Researcher: The target is a glutaredoxin from Nitrospinaceae, and the binder is a nanobody.

Target sequence: MNQSDIKLIYFDGCPNYEVAKNLLLQSGCKFEEINQSNLPDDHAFKQYTSPTILKNGRLIVGEKMASKNGGCSLQLPSYAEFRKSLGMQAH

Starting nanobody: QVQLVESGGGSAQPGGSLRLSCAVSGSDFVILSRGWFRQAPGKQRELVARIRVSNESTNYADSVKGRFTISRDNGWNTVYLQSNSLKPEDSAVYYCNVYAYNFGSGRFPDYWGQGTQVTVSS

Modelled complex:
Amino acid sequence: MNQSDIKLIYFDGCPNYEVAKNLLLQSGCKFEEINQSNLPDDHAFKQYTSPTILKNGRLIVGEKMASKNGGCSLQLPSYAEFRKSLGMQAH
Amino acid sequence: QVQLVESGGGSAQPGGSLRLSCAVSGSDFVILSRGWFRQAPGKQRELVARIRVSNESTNYADSVKGRFTISRDNGWNTVYLQSNSLKPEDSAVYYCNVYAYNFGSGRFPDYWGQGTQVTVSS
């Protein structure tokens, strides 16, 4: 069973969250949503931009910042690269 | 790059039903919403029904509430409009719509089908 650990990291009010969520939904992926607004200030996930997608701890969408408050930005690979990162066929 | 194929239009009697379908194909986009619009002769194109992908919330024109239902397949490849209790005023060209993020342009375009005629006799 090749179940992946996929996390969608975001904060409340980031309009780009919906793009990342829909990307995962339309890919048929199971994923955990992590709302940064609910996390303590020193939490490691606070370092990520919203939205960020991690697969097994590896960043495939978004960006990890050196400081907290990464902001709301849409940092997407190409669609082909995204699907490859998920282990999916191009079809 | 994005292709929309509509089907299911045609003629109906008042009180009848039609089921419209719209399949989307292509790559390099993420669907944000799917919808149906219509345009009767001499009138502006109007929203009929829309469904948001992220939470499946729906929005219907007042004129079709309770009679029309938008639905989708599991993959969001096809959306449907079940159109019941049809009236002559429902006669129009029906257009399916995709509101999406386009990876190539980085923009949020609307994509439109060619339209399918629905005619409800008086």

Where is the site?

Modeller: It covers the target's helical stretch from Y17 to Q26, plus L74, L76, P77, S78 and Y79. The nanobody's CDR1 lies along the helix, CDR2 meets E18 and N22, and CDR3 reaches a hydrophobic patch around V19 and L76. Numbering is sequential along each chain, not an antibody scheme. All structures and binding changes here are computed, not observed.

Researcher: Assume F29L+I31Q is introduced in CDR1. Is binding predicted to drop?

Modeller: Yes, it is predicted to drop. L29 gains a backbone hydrogen bond to target Q26. Q31 keeps the backbone bonds to target N22 and Q26 but loses isoleucine's packing against Q26, which may be the cost. The starting design stays.

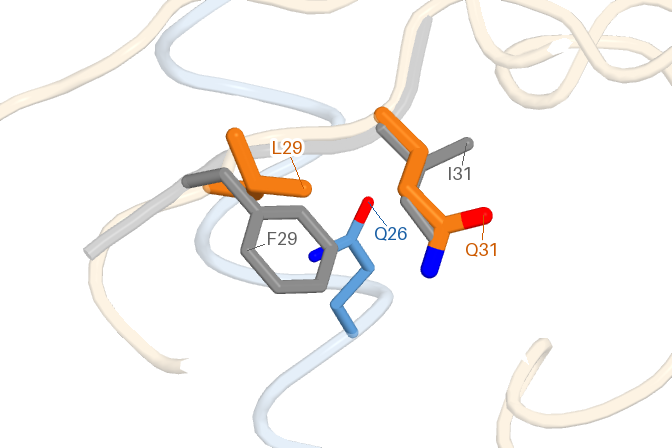
F29L+I31Q near target Q26, with old side chains gray, new ones orange and target residues blue. Dashes in these pictures mark polar contacts in a single prediction; the discussion ignores those that don't recur across predictions.

Researcher: If the F103M variant is made in CDR3, does it lose grip?

Modeller: No, its predicted grip tightens. Methionine keeps phenylalanine's contacts with target L76 and Y79 and trades L23 for S78; a flexible chain may fit here better than a ring. Binder D28 also gains a hydrogen bond to the target's Y79 backbone, and binder V30 reaches V19. This becomes the best design so far, on which the next round builds.

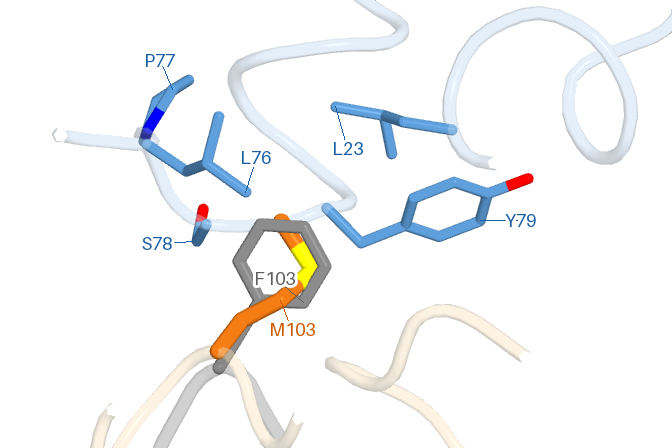
F103M with target L23, L76, S78 and Y79.

Researcher: Choose one label for I31R+L32H+R52H: beneficial, detrimental or neutral.

Modeller: Detrimental, strongly so in the prediction. Previously I31 bonded through its backbone to target N22 and Q26, L32 touched E18 and V19, and R52 formed a salt bridge with E18. The variant cannot be placed reliably, and no single substitution can be blamed.

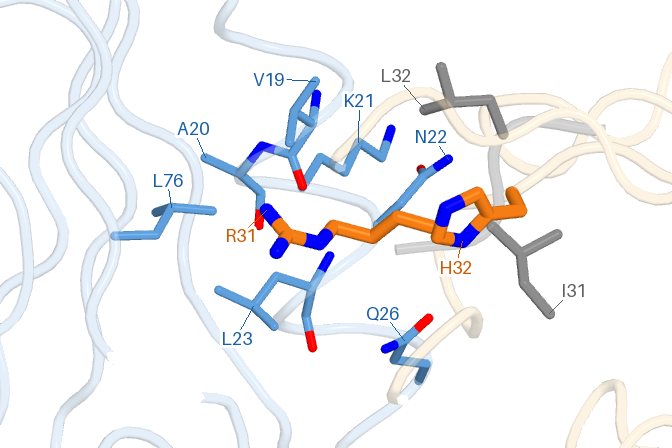
I31R and L32H laid onto the earlier pose, near target V19, N22 and Q26.

Researcher: Would ordering D28T give me a better binder?

Modeller: No, a much worse one is predicted. In CDR1, D28 hydrogen-bonds to the target's Y79 backbone, while threonine makes no lasting contact. A carboxylate accepts backbone hydrogen bonds well, and the shorter, neutral side chain probably cannot take over.

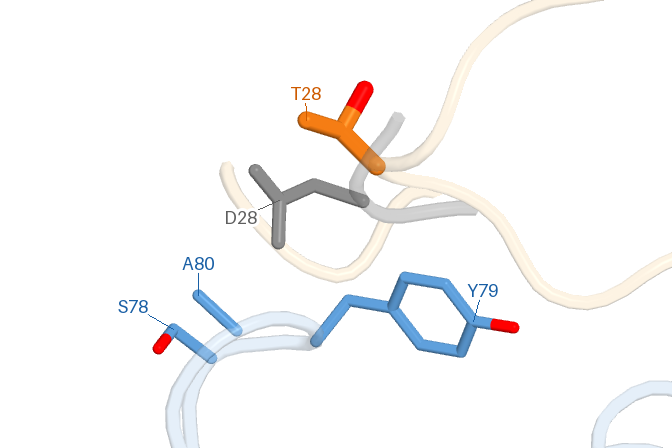
D28T with target S78, Y79 and A80.

Researcher: Suppose we introduce S54G+Y101M+F108I. Is binding expected to fall?

Modeller: Yes, it is expected to fall sharply. G54 exchanges serine's hydrogen bond to target E18 for backbone bonds to K21 and N22. M101 keeps target V19 but loses tyrosine's reach to L74 and L76, and I108 leaves V19. Thinner coverage of the hydrophobic patch is a plausible cause.

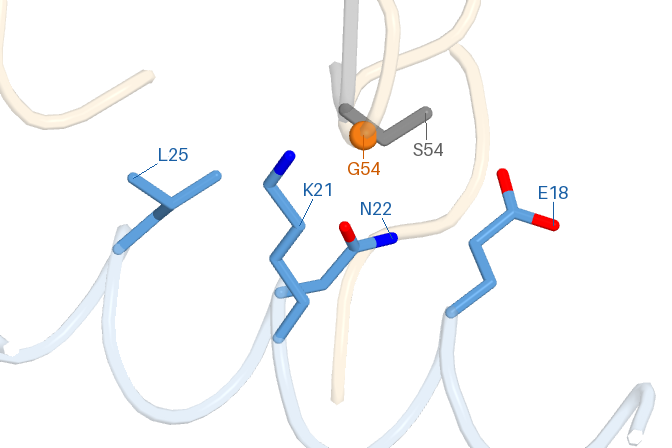
S54G with target E18, K21, N22 and L25.

Researcher: Does a V30T+S54Y+F108H variant lose its hold?

Modeller: Yes, its modelled hold loosens greatly. V30 sat against target V19, N22 and L23, S54 bonded to E18, and F108 touched V19. The new arrangement is too uncertain to read, though two hydrophobic contacts turning polar could contribute.

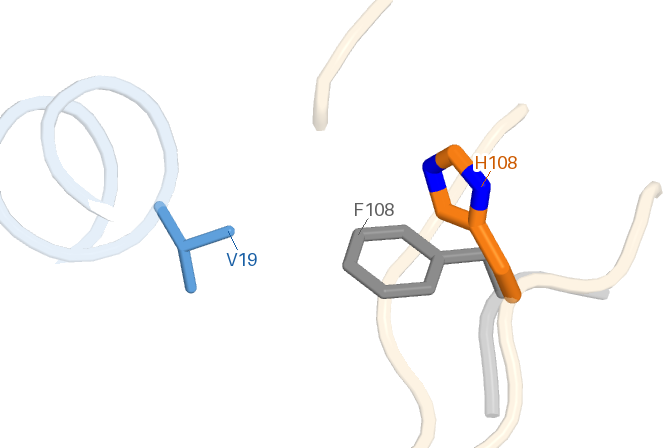
F108H laid onto the earlier pose, beside target V19.

Researcher: Is S54I+P109V beneficial, detrimental or neutral?

Modeller: Beneficial, as predicted binding goes. I54 gives up the hydrogen bond to target E18 and rests against E18 and K21, whose carbon stems can suit a hydrophobic neighbour. Binder V53 gains target L25, and binder L32 gains N22. V109, like the proline, makes no steady contact, so I54 is the likelier cause, though it isn't isolated. Both carry forward.

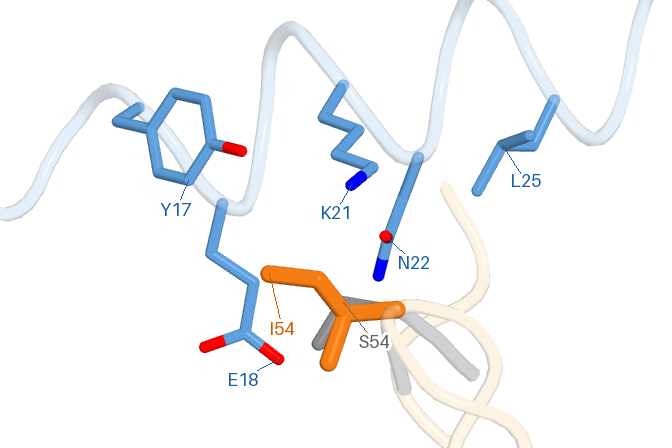
S54I with target E18, K21, N22 and L25.

Researcher: Would V30M be a better binder to order?

Modeller: No, it is predicted to be far worse. Valine nestles among target V19, N22 and L23, and with methionine no dependable placement emerges. The longer chain may not fit that space.

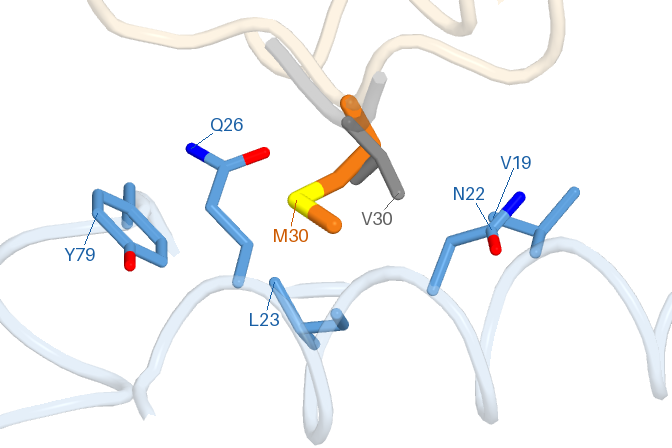
V30M with target V19, N22 and L23.

Researcher: Assume V30T alone. Does predicted binding drop?

Modeller: Yes, predicted binding drops steeply, again with an uncertain pose. Threonine is about valine's size but puts a hydroxyl near target V19 and L23. Together with V30M, this suggests the position needs both compactness and hydrophobicity.

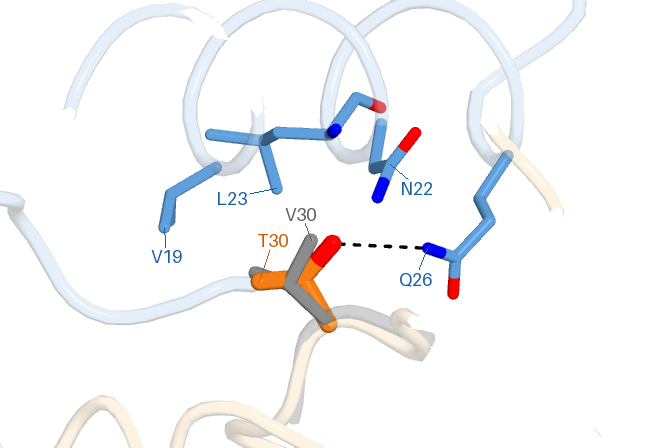
V30T with target V19, N22 and L23.

Researcher: If F29I+R52T is made, does the grip weaken?

Modeller: No, the computed grip stays about the same. I29 keeps the backbone bond to target Q26. T52 loses the salt bridge to E18, and binder I31 and L32 lose their links to N22 and E18 respectively. The contacts don't explain the tie, but the bridge looks dispensable here. The best design so far stands.

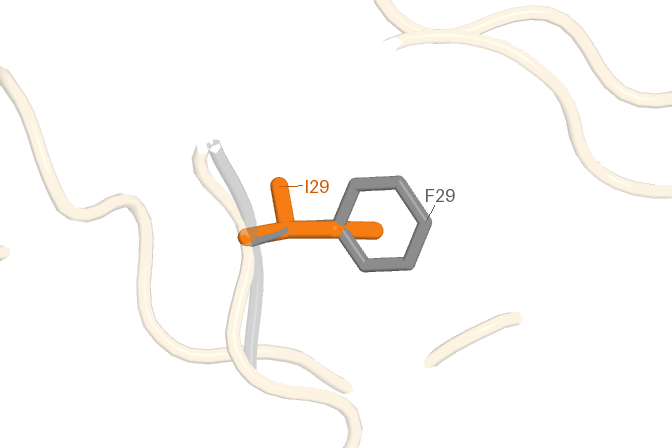
F29I, with no target residue close enough to be drawn.

Researcher: Which label fits V30T+I31H: beneficial, detrimental or neutral?

Modeller: Detrimental, by a wide predicted margin. The model cannot settle on a placement, so V30's packing and I31's backbone bonds to target N22 and Q26 are in doubt. V30T is damaging alone, so this says little about histidine.

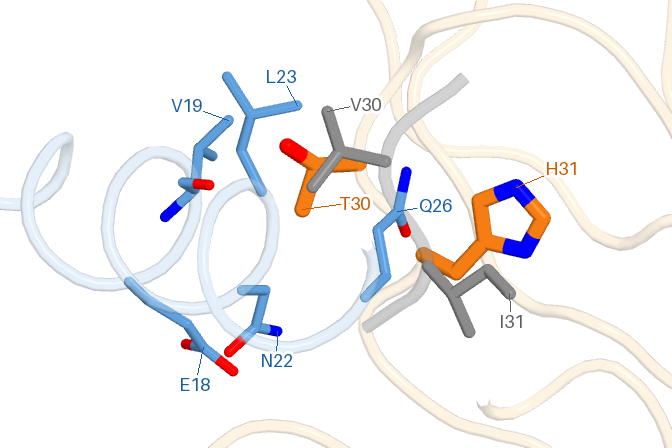
V30T+I31H laid onto the earlier pose, near target N22, L23 and Q26.

Researcher: Would ordering L32K+G104P+R107G improve on what I have?

Modeller: Yes, a better binder is predicted. K32 keeps leucine's contact with target E18 but drops N22. Its positive charge may suit the glutamate, although no salt bridge appears. Binder F108 slips away from V19. Positions 104 and 107 have no steady target contact before or after, but might reshape CDR3. The credit can't be divided, and all three carry forward.

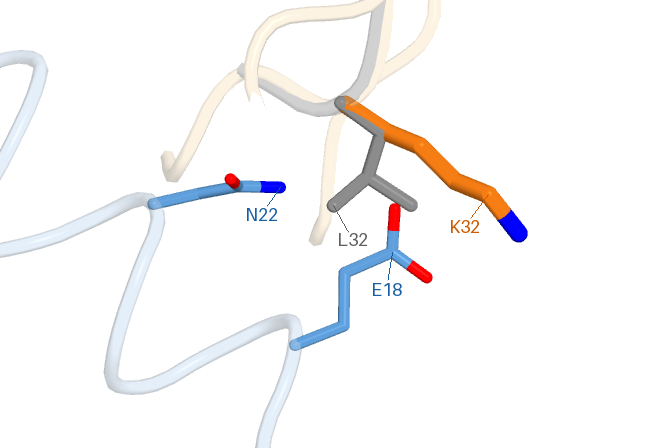
L32K with target E18 and N22.

Researcher: Suppose I54A+F108K goes in. Is binding predicted to decline?

Modeller: Yes, a large decline is predicted, with no trustworthy pose. I54 lay against target E18 and K21 with a backbone bond to N22, while F108 only grazed V19. Alanine offers less packing surface and lysine brings charge toward a hydrophobic patch; either could matter.

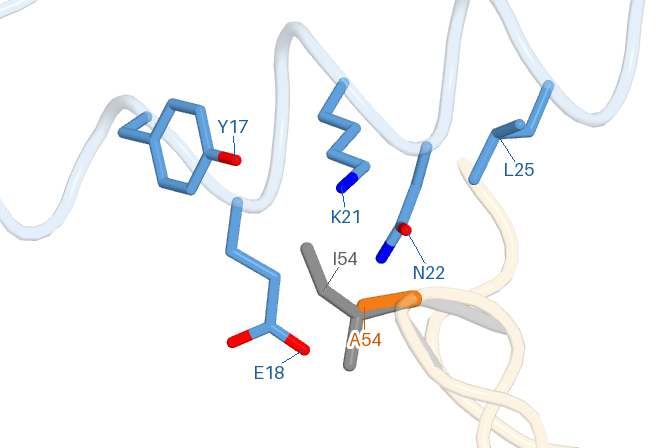
I54A laid onto the earlier pose, near target E18, K21 and N22.

Researcher: If K32L+I54S restores those starting residues, is grip lost?

Modeller: Yes, the predicted grip loosens. L32 touches target E18 and V19, S54 hydrogen-bonds to E18, and the R52 salt bridge and F108's contact with V19 return. But position 54 loses target K21 and N22, and binder V53 loses L25. Packing along the helix seems worth more than those polar bonds to E18.

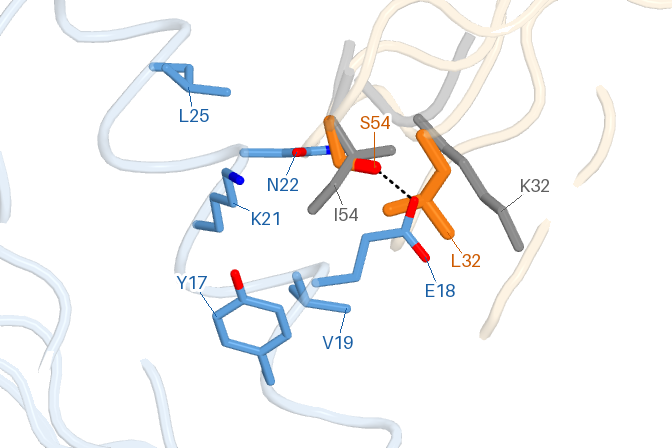
K32L+I54S with target E18, V19, K21, N22 and L25.

Researcher: Label F29W+V30I+K32D: beneficial, detrimental or neutral?

Modeller: Detrimental, and heavily so in the model. W29 and I30 keep their predecessors' contacts, but D32 leaves target E18 and only brushes N22. Binder I54 loses its backbone bond to N22, though R52 regains its salt bridge. Repulsion between D32 and E18 is plausible, but the bulkier residues may also contribute.

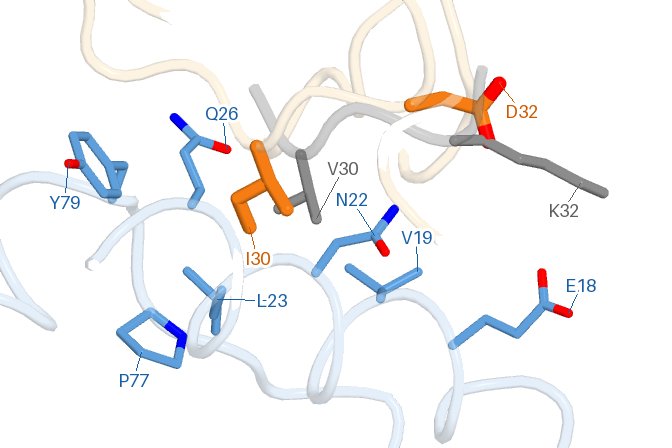
V30I and K32D with target E18, V19, N22 and L23.

Researcher: Do I get a better binder by ordering V30M+I31Y?

Modeller: No, expect a much worse one. Both positions previously held the target helix, V30 by packing and I31 through its backbone, and now the placement is unresolved. V30M does comparable harm alone, so tyrosine's part is unknown.

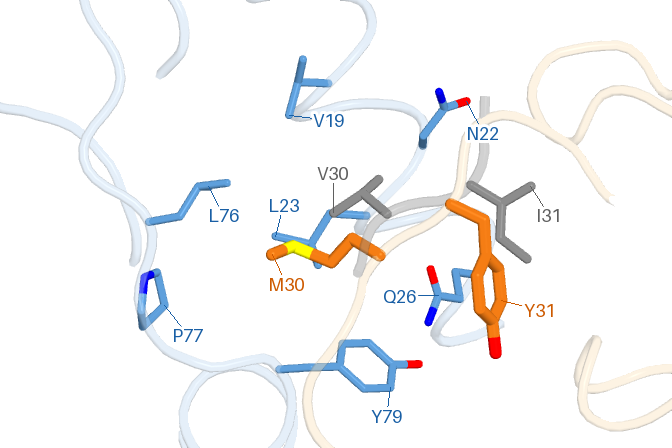
V30M+I31Y with target V19, N22, L23 and Q26.

Researcher: Assume K32H is introduced. Is binding predicted to drop?

Modeller: No, it is predicted to stay about level. Histidine replaces lysine's packing against target E18 with a hydrogen bond, apparently an even trade, so a full positive charge may be unnecessary. K32 stays.

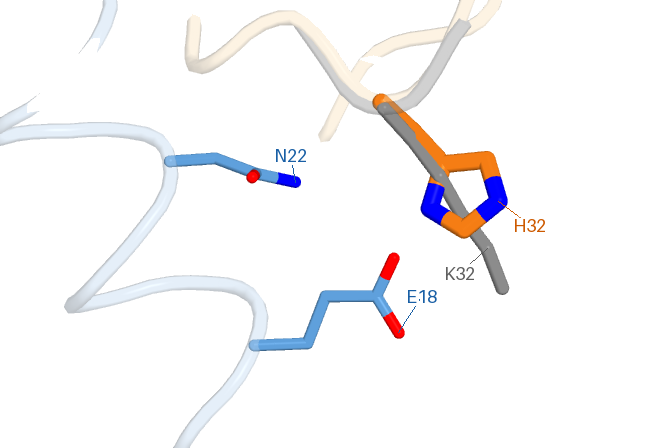
K32H with target E18 and N22.

Researcher: Would an S27T+F29L+F108S variant lose grip?

Modeller: Yes, its modelled grip loosens greatly. T27 and S108 lose faint contacts with target Y79 and V19, while L29 keeps the backbone bond to Q26. Binder D28 gains bonds to target S78 and A80, but K32 loses E18, I54 loses N22, and Y101 loses L74. These scattered losses suggest the whole binder shifts.

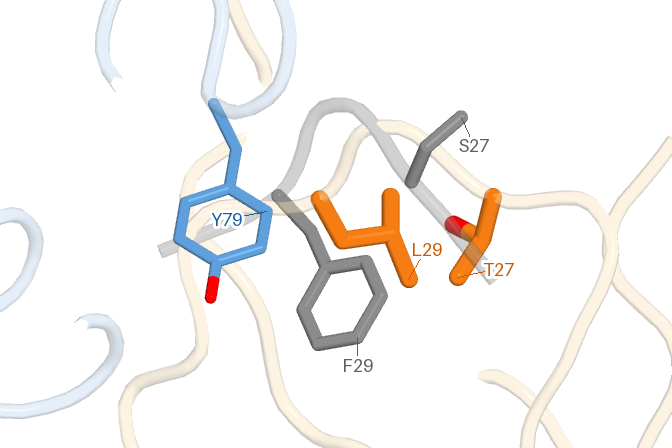
S27T and F29L with target Y79.

Researcher: Which design is best overall?

Modeller: The one from round twelve, carrying L32K+S54I+F103M+G104P+R107G+P109V. It is predicted to bind far better than the start, with a confidently modelled interface.

Final nanobody: QVQLVESGGGSAQPGGSLRLSCAVSGSDFVIKSRGWFRQAPGKQRELVARIRVINESTNYADSVKGRFTISRDNGWNTVYLQSNSLKPEDSAVYYCNVYAYNMPSGGFVDYWGQGTQVTVSS

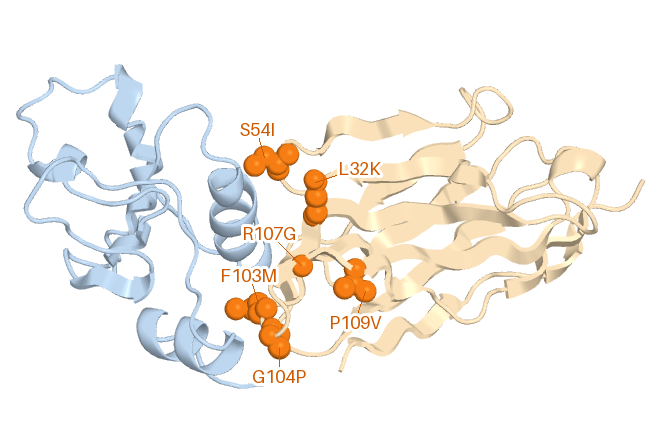
The final complex, target pale blue and binder pale orange, with side chains that differ from the start as orange spheres.

Researcher: What does this target want from a binder?

Modeller: The predictions favor a compact hydrophobic valine at binder position 30, against target V19, N22 and L23, and aspartate at 28 for the target's Y79 backbone. Binder positions 29 and 31 hold the helix through backbone bonds, with framework W76 also resting on target Q26. In CDR2, V53 and I54 supply hydrophobic packing along target E18, K21, N22 and L25. In CDR3, Y101 covers target V19, L74 and L76, and the flexible M103 meets L76, S78 and Y79. Lysine or histidine suits position 32 beside target E18, while R52's salt bridge appears optional.

The predictions argue most directly against threonine or methionine at 30 and threonine at 28. Less certainly, since these come in combinations, they disfavor an acid at 32, a small residue at 54, and replacing Y101 or F108.